The binder covered a surface of a PPPDE domain-containing protein from Aspergillaceae made of strands, neighbouring loops and the edges of helices. This surface mixed hydrophobic side chains with acidic ones. Structures and binding outcomes alike were computed, not measured.

Target sequence: MDTNASTLLAYDISVNVYGRGDAALGDGPSHMGIAIYELGSSTCEMYHIRNPKDTDFIYDPRPQPMEDPVLRGRCELAIFSSQQKELVTRAVSKFGGDASNIPEYGVGNCQNWVENVIMMLERGGFVGRGEGAFWHGMINKSADFMRDRCIASG

Starting minibinder, 75 residues: DIYILSRGAQALVREAAAEMKRAVERGERDLDAAARGYLRRKVRRSLDVSDDEEERREVRVLLRAAKASVIRQAR

Co-folded model of the target and the binder:
Amino acid sequence: MDTNASTLLAYDISVNVYGRGDAALGDGPSHMGIAIYELGSSTCEMYHIRNPKDTDFIYDPRPQPMEDPVLRGRCELAIFSSQQKELVTRAVSKFGGDASNIPEYGVGNCQNWVENVIMMLERGGFVGRGEGAFWHGMINKSADFMRDRCIASG
Amino acid sequence: DIYILSRGAQALVREAAAEMKRAVERGERDLDAAARGYLRRKVRRSLDVSDDEEERREVRVLLRAAKASVIRQAR
């Protein structure tokens, strides 16, 4: 089959929101990450920070299933071709590999980190204008609040 | 370098891809017909996508790419 040159395939990038995140019902904040995936795929590459020891966050990119019982929202940011997806993936990986972008424990969390990824992507022309401000406004909102607004936007 | 589609154009590509995926799941082989059927229904209401020739061109590129991805992922 091919392929010296990229076969032209389609990819999506989204914000994935895990857990209900409803403070009025006693929940902690939802977990949030950036997912990059080929259209039609059962898996994605998840880009996020985690706090597994309830101390400093770590950058922990990993494959994840597209379907997940605790996934409460998937809010798409952009669609890319193969070549564009390579540029976006490199930009996100460079951002995540830079420890200075990880918020200090107790000051920010995974949602702040995701907003900052989105702002970087917006500055780079990978996602639409205003996406950073939108996701700033979603920090610490419930997953339902976020999903309702990302469906309505646009 | 990257042309950023309007949200409507993005949604149209995703919806066409979803229709092609459903067509594959039904055992249909002509995914272009499935996408065309969807787009004909959508065009009656929205034509569309855009007045912008550059955006229309990019949508066509991405629809072709989405078809390739749907086929590849069905294997």
């Amino acid at each position: 089959m091919d392929t010296n040159a990229s076969t032209l395939l389609a990819y999506d990038i989204s914000v994935n929101v895990y857990g209900r995140g409803d403070a009025a019902l006693g929940d902690g904040p939802s977990h949030m990450g950036i997912a990059i995936y080929e259209l039609g795929s059962s898996t994605c590459e998840m880009y996020h920070i985690r706090n597994p020891k309830d101390t400093d966050f770590i950058y922990d990119p990993r494959p994840q299933p597209m379907e997940d019982p605790v996934l409460r929202g998937r809010c798409e940011l952009a669609i890319f071709s193969s070549q564009q997806k390579e540029l976006v993936t490199r930009a996100v990986s460079k951002f995540g590999g830079d420890a200075s972008n990880i918020p200090e424990y107790g000051v920010g969390n995974c949602q702040n980190w995701v907003e900052n990824v989105i702002m970087m992507l917006e500055r780079g022309g990978f996602v639409g204008r205003g996406e950073g401000a939108f996701w700033h406004g979603m920090i610490n909102k419930s997953a339902d609040f976020m999903r309702d607004r990302c469906i309505a936007s646009g | 370098d990257i042309y950023i589609l309007s949200r409507g154009a993005q949604a149209l590509v995703r919806e066409a891809a979803a229709e092609m995926k459903r067509a594959v799941e039904r055992g249909e082989r002509d995914l272009d017909a499935a996408a065309r059927g969807y787009l004909r229904r959508k065009v009656r209401r929205s034509l569309d996508v855009s007045d912008d020739e550059e955006e229309r061109r990019e949508v066509r590129v991405l629809l072709r790419a989405a078809k390739a991805s749907v086929i590849r992922q069905a294997r």

The binder's N-terminal loop lay near the target's F80 and F126. Its first helix crossed the target's I79 and faced D12, E76 and E131, while its third ran from the target's S81 past L9 to E38.

## Variant 1

When R14E and A65D were introduced, the predicted complex was far weaker. No reliable pose emerged. In the first helix, R14 had formed a salt bridge with the target's D12 and touched E76 and I79, so glutamate would probably be repelled. In the third, aspartate would put a charge where A65 had met the target's nonpolar L8, L9 and A10.

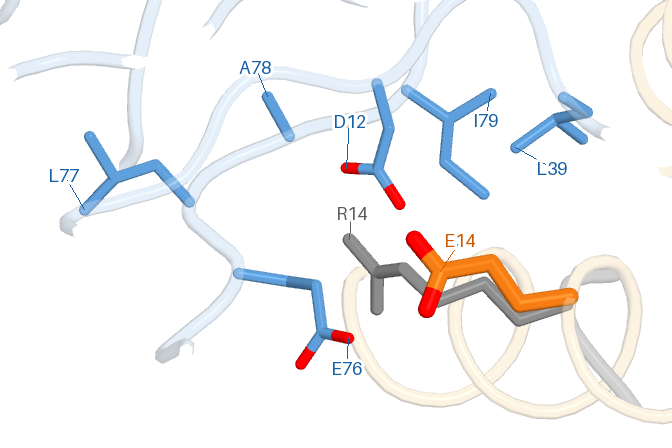
R14E on the earlier pose near target D12, E76 and I79, with the old side chain gray, the new one orange and target residues blue. In every panel, a dashed line is a polar contact in that particular model; the text counts only contacts that most of the models share.

## Variant 2

I4G, R7E and D48G yielded a much looser predicted binder, with no dependable placement. Glycine removed the loop side chain that had rested on the target's G125, V127 and G128. R7E reversed a charge paired with the target's E131. D48, in the second helix, had made no lasting contact.

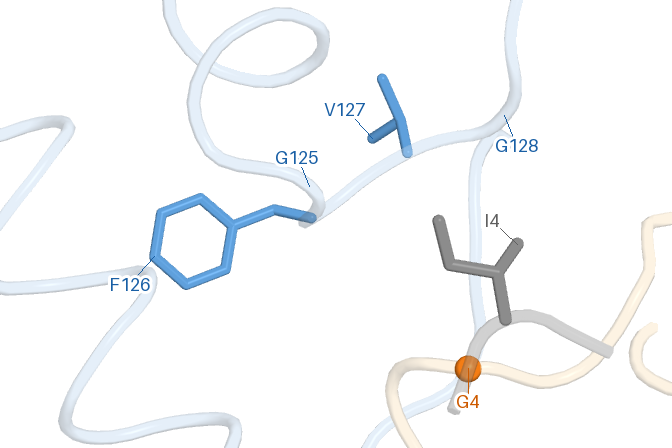
I4G on the earlier pose, beside target G125 to G128.

## Variant 3

With I2V, A17M and A65I, predicted binding deteriorated sharply. The pose became uncertain. Valine shortened the loop residue lying against the target's F80, Q84 and F126, and methionine enlarged one that had grazed L39. Branched isoleucine may have crowded the space A65 occupied.

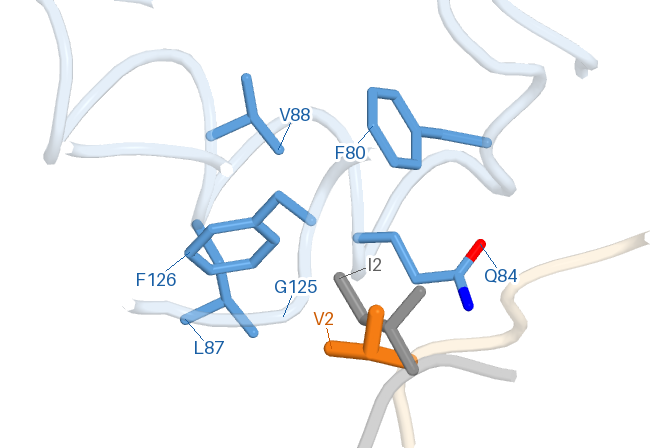
I2V near target F80, Q84 and F126.

## Variant 4

The sequence containing R72K and Q73K was predicted to bind far more loosely. In the third helix, K72 kept arginine's packing on the target's L9 and its salt bridge to E38. K73 traded glutamine's hydrogen bond to E38 for a salt bridge, and binder R7 lost touch with the target's G154. These modest changes did not explain so large a drop.

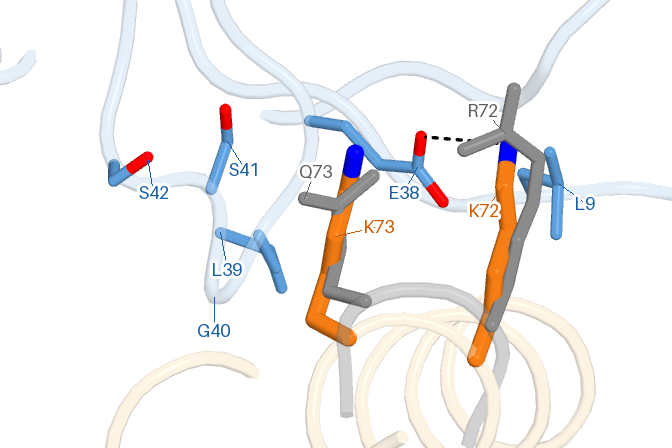
R72K and Q73K near target L9, E38 and S41.

## Variant 5

The predicted affinity of the A17L, L62F and A65W variant sank far below that of the best design so far. No convincing complex formed. L62, in the third helix, had fitted against the target's I79, F80 and S81. Aromatic rings there and at position 65 may have held that helix off the surface.

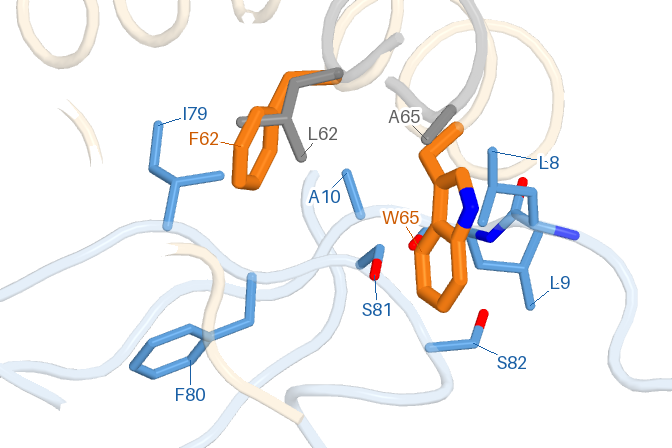
L62F and A65W on the earlier pose, near target L8 to A10 and I79 to S81.

## Variant 6

A65L and Q73E greatly reduced modelled engagement of the target, leaving no trustworthy pose. Leucine again added bulk beside the target's L8 to A10. Glutamate placed a negative charge where Q73 had hydrogen-bonded to the target's E38, which suggested repulsion.

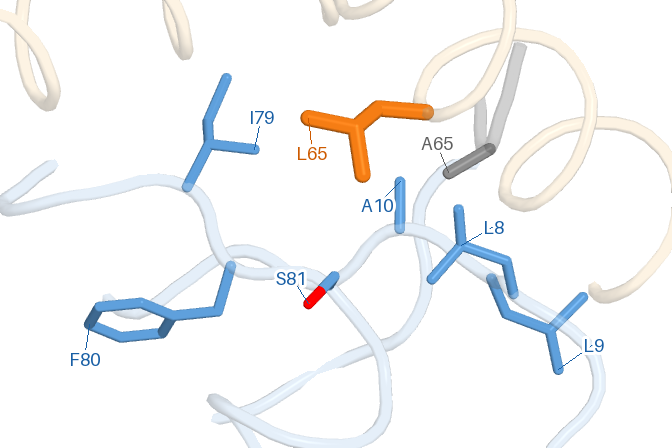
A65L on the earlier pose, beside target L8, L9 and A10.

## Variant 7

When R14V and A66L were introduced, the modelled complex was much weaker. Its geometry was unresolved. Valine could not replace arginine's salt bridge to the target's D12, and leucine may have been too large where A66 had skimmed the target's A10 and L39.

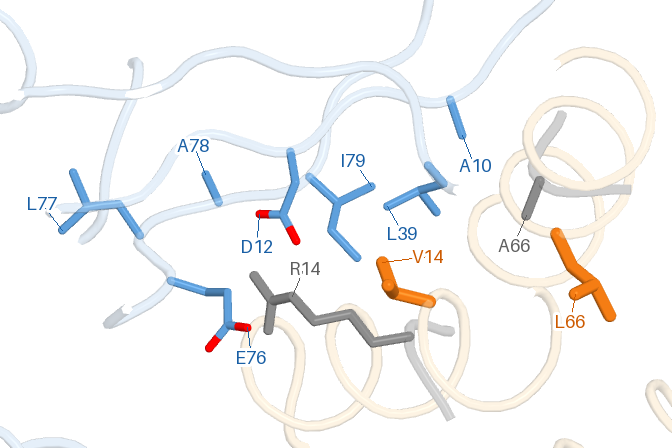
R14V and A66L on the earlier pose, near target A10, D12 and L39.

## Variant 8

I4Y, K21L and L62S gave a far looser predicted binder, without a settled pose. Serine gave up most of leucine's nonpolar surface against the target's I79 to S81. Tyrosine put a broad ring in place of I4, and leucine removed a first-helix charge just reaching the target's G40.

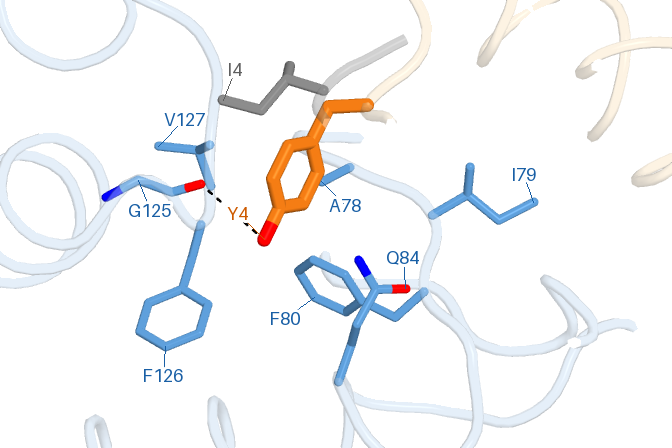
I4Y near target F80 and G125 to V127.

## Variant 9

For I2L, Q10E and A66E, computed binding fell steeply. The binder could not be placed reliably. Leucine kept isoleucine's size but changed its shape against the target's F80 and F126. The glutamates replaced residues brushing the target's L77 to I79 and its A10 and L39, perhaps bringing charge too near nonpolar groups.

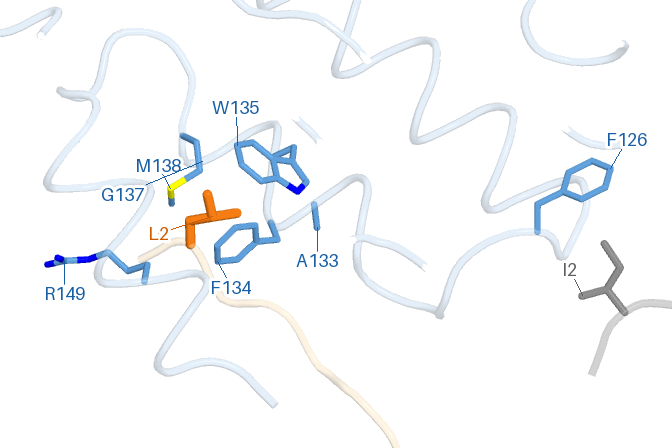
I2L on the earlier pose, with target F126, F134 and W135.

## Variant 10

The sequence carrying I4Q, A17E and L62M was expected to bind much more loosely. No clear pose resulted. Glutamine made the contact with the target's V127 polar, glutamate brought charge near its L39, and methionine offered its I79 a more flexible partner. Their separate effects were unknown.

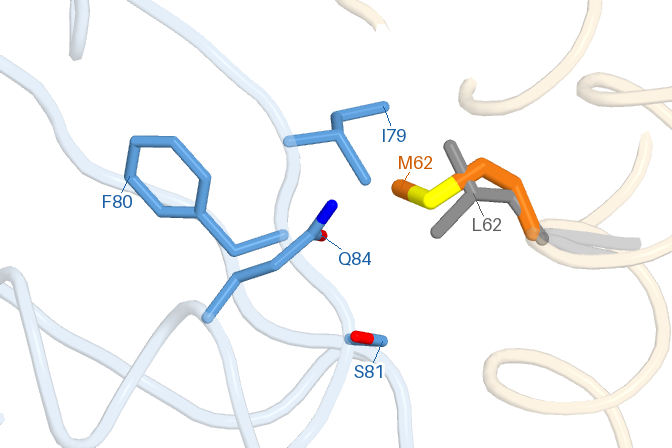
L62M on the earlier pose, near target I79, F80 and S81.

## Variant 11

The R14E and R72N variant's predicted affinity dropped far below that of the best design so far, and its pose was indeterminate. The substitutions removed the positive partners of the target's D12 and E38, which plausibly loosened the first and third helices together.

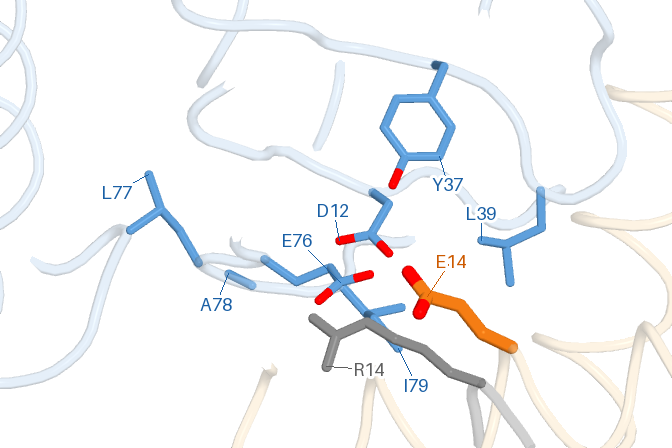
R14E on the earlier pose, near target D12 and E76.

## Variant 12

A68E and Q73R reduced predicted engagement. In the third helix, A68 had lightly touched the target's L8 and L9, whereas E68 leaned on T7. R73 still lay against the target's E38, G40 and S41, but hydrogen-bonded to S41 instead of E38. A positive charge near E38 thus did not guarantee a salt bridge.

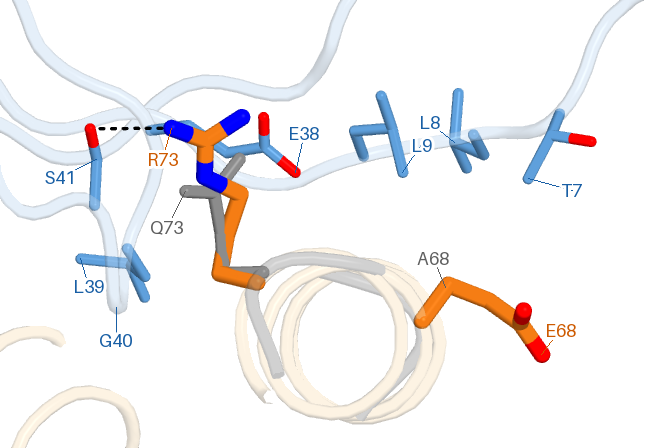
A68E and Q73R near target T7, E38 and S41.

## Variant 13

When R14L and E58Y were introduced, the computed complex was far weaker, with no credible pose. Leucine might have suited the target's I79, but could not pair with D12. Tyrosine added bulk where E58, in the third helix, had just reached the target's Q84.

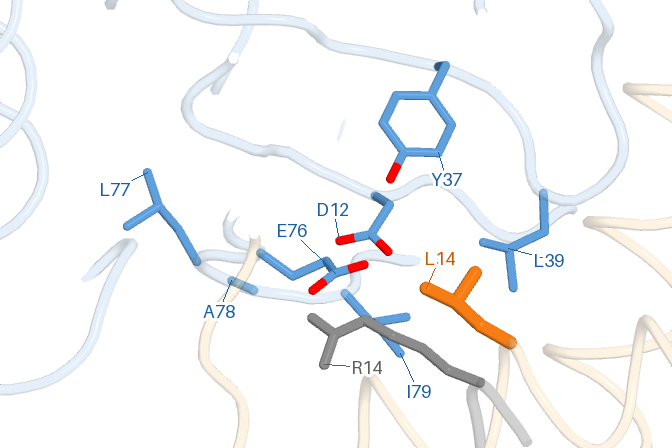
R14L on the earlier pose, near target D12, E76 and I79.

## Variant 14

I2Q, I4D and R72H produced a much looser modelled binder whose position was uncertain. Both loop isoleucines became polar, probably a poor match for the target's F80, F126 and V127. Histidine, shorter and mostly neutral, was unlikely to keep R72's salt bridge to the target's E38.

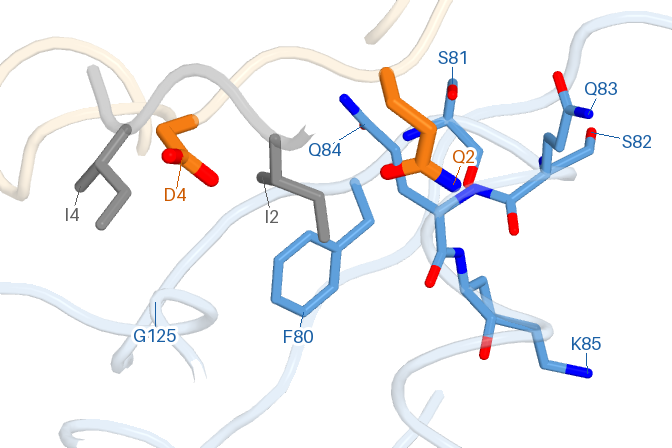
I2Q and I4D on the earlier pose, near target F80, Q84 and G125.

## Variant 15

With R36E and K42F, predicted binding improved. Both positions lay in the second helix and made no steady target contact before or after. Elsewhere, binder A17 settled against the target's L39. The gain may have been indirect, through helix packing or reduced positive charge, but the contacts did not establish a cause. Both substitutions were carried forward.

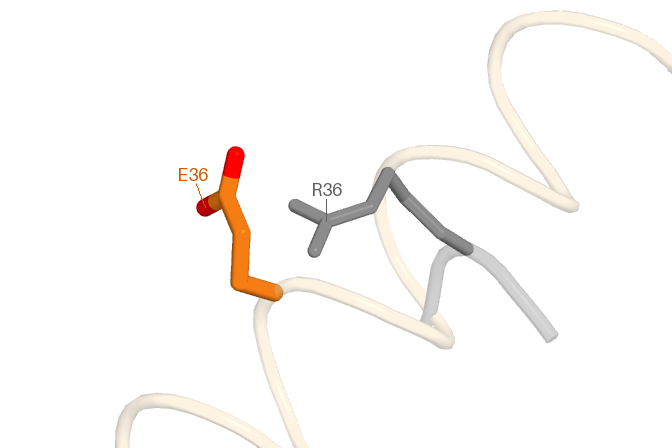
R36E with the old binder laid onto the new pose, and no target residue close enough to draw.

## Variant 16

The sequence containing D1M and R7K was predicted to bind about as tightly as the best design so far. K7 preserved the salt bridge to the target's E131 and the contact with G154, suggesting that either positive residue could serve. M1 newly grazed the target's Q84. Binder Q10 gained packing on the target's A78, while binder S69 lost it on L39. Neither substitution was kept.

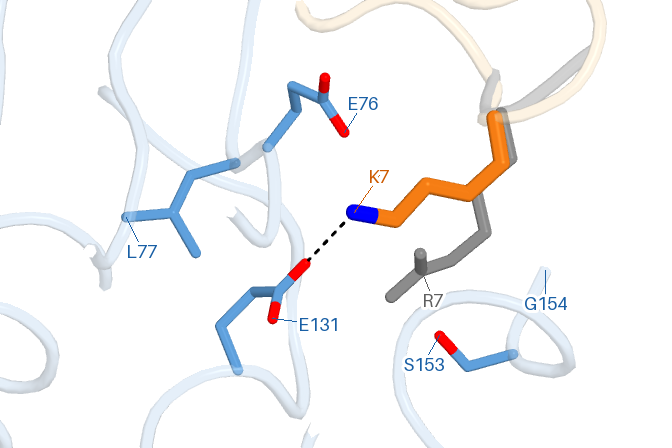
R7K near target E131 and G154.

## Variant 17

The predicted affinity of the D1N, Y3M and Q73L variant rose above that of the best design so far. L73 gave up the hydrogen bond to the target's E38 but stayed against E38, G40 and S41, so nonpolar packing apparently sufficed there. N1 remained free of steady contact, M3 brushed the target's Q84 as tyrosine had, and binder S69 lost contact with the target's L39. No single substitution could be credited, and all three were carried forward.

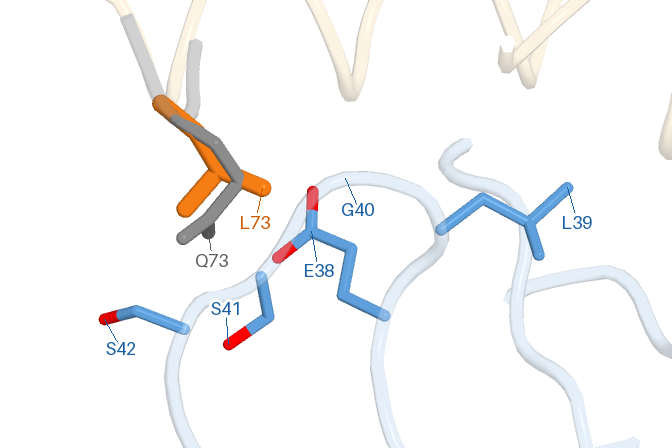
Q73L beside target E38, G40 and S41.

## Variant 18

M3A, K21E and L62Q sharply reduced computed engagement, and no firm pose remained. K21 had by now been hydrogen-bonding to the backbone of the target's G40, which glutamate's side chain could not do in the same way. Glutamine made the contact with the target's I79 and F80 polar, while alanine trimmed a marginal contact with Q84.

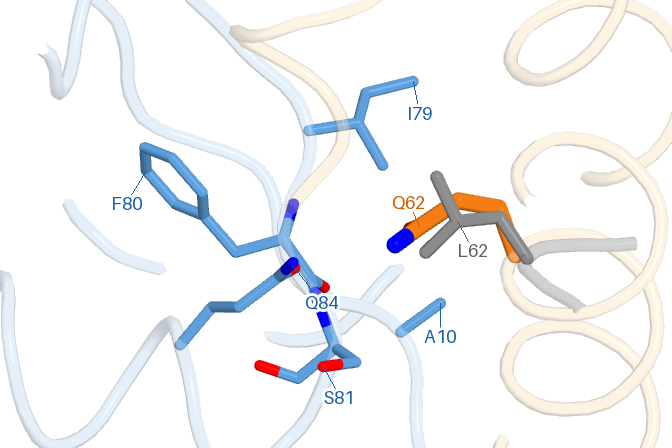
L62Q on the earlier pose, near target I79, F80 and S81.

## Variant 19

When I4E, R14H and S69N were introduced, the predicted complex was far weaker and lacked a reliable pose. Glutamate put charge beside the target's V127, and histidine probably lost the pairing with D12. In the third helix, S69 had hydrogen-bonded to the target's E38 and the backbone of A10, an arrangement the larger asparagine may have disturbed.

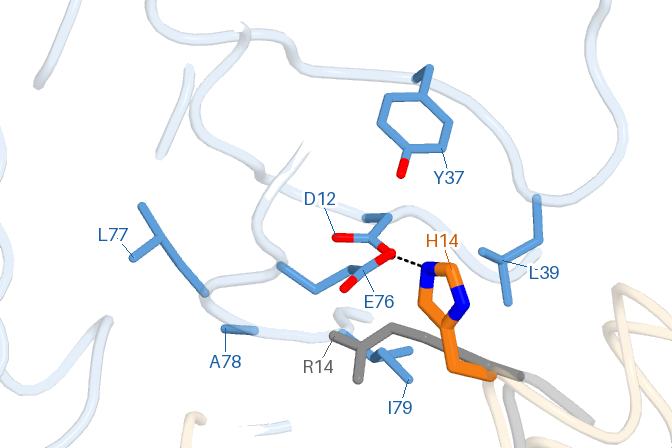
R14H near target D12, E76 and I79.

## The final design

Variant 17 was the best overall, carrying D1N, Y3M, R36E, K42F and Q73L. It was predicted to bind far better than the start, with a confidently modelled interface.

Final sequence: NIMILSRGAQALVREAAAEMKRAVERGERDLDAAAEGYLRRFVRRSLDVSDDEEERREVRVLLRAAKASVIRLAR

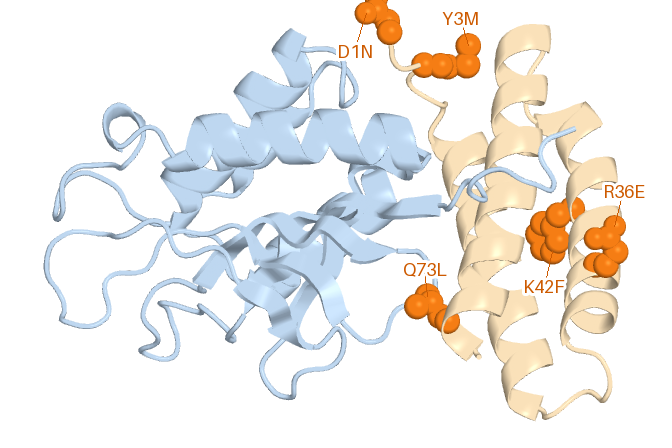
The whole final complex, with the target pale blue, the binder pale orange and side chains that differ from the start as orange spheres.

Every variant combined substitutions, so preferences at single positions remained inferences. The predictions favored a hydrophobic core of binder I2 and I4 against the target's F80 and G125 to G128, with V13 and L62 on its I79. They favored a small residue at binder position 65, and serine at 69 to hydrogen-bond with the target's A10 backbone and E38.

Around that core, they favored positive binder side chains facing target acids: arginine or lysine at 7 for E131, R14 for D12 and R72 for E38. Binder K21 and E58 added hydrogen bonds to the target's G40 and Q84. Leucine suited position 73, whereas every charged residue tried there appeared in a variant predicted to be weaker. The predictions argued against replacing R14, putting bulk or charge at 65, and reshaping or polarizing the side chains at 2, 4 and 62.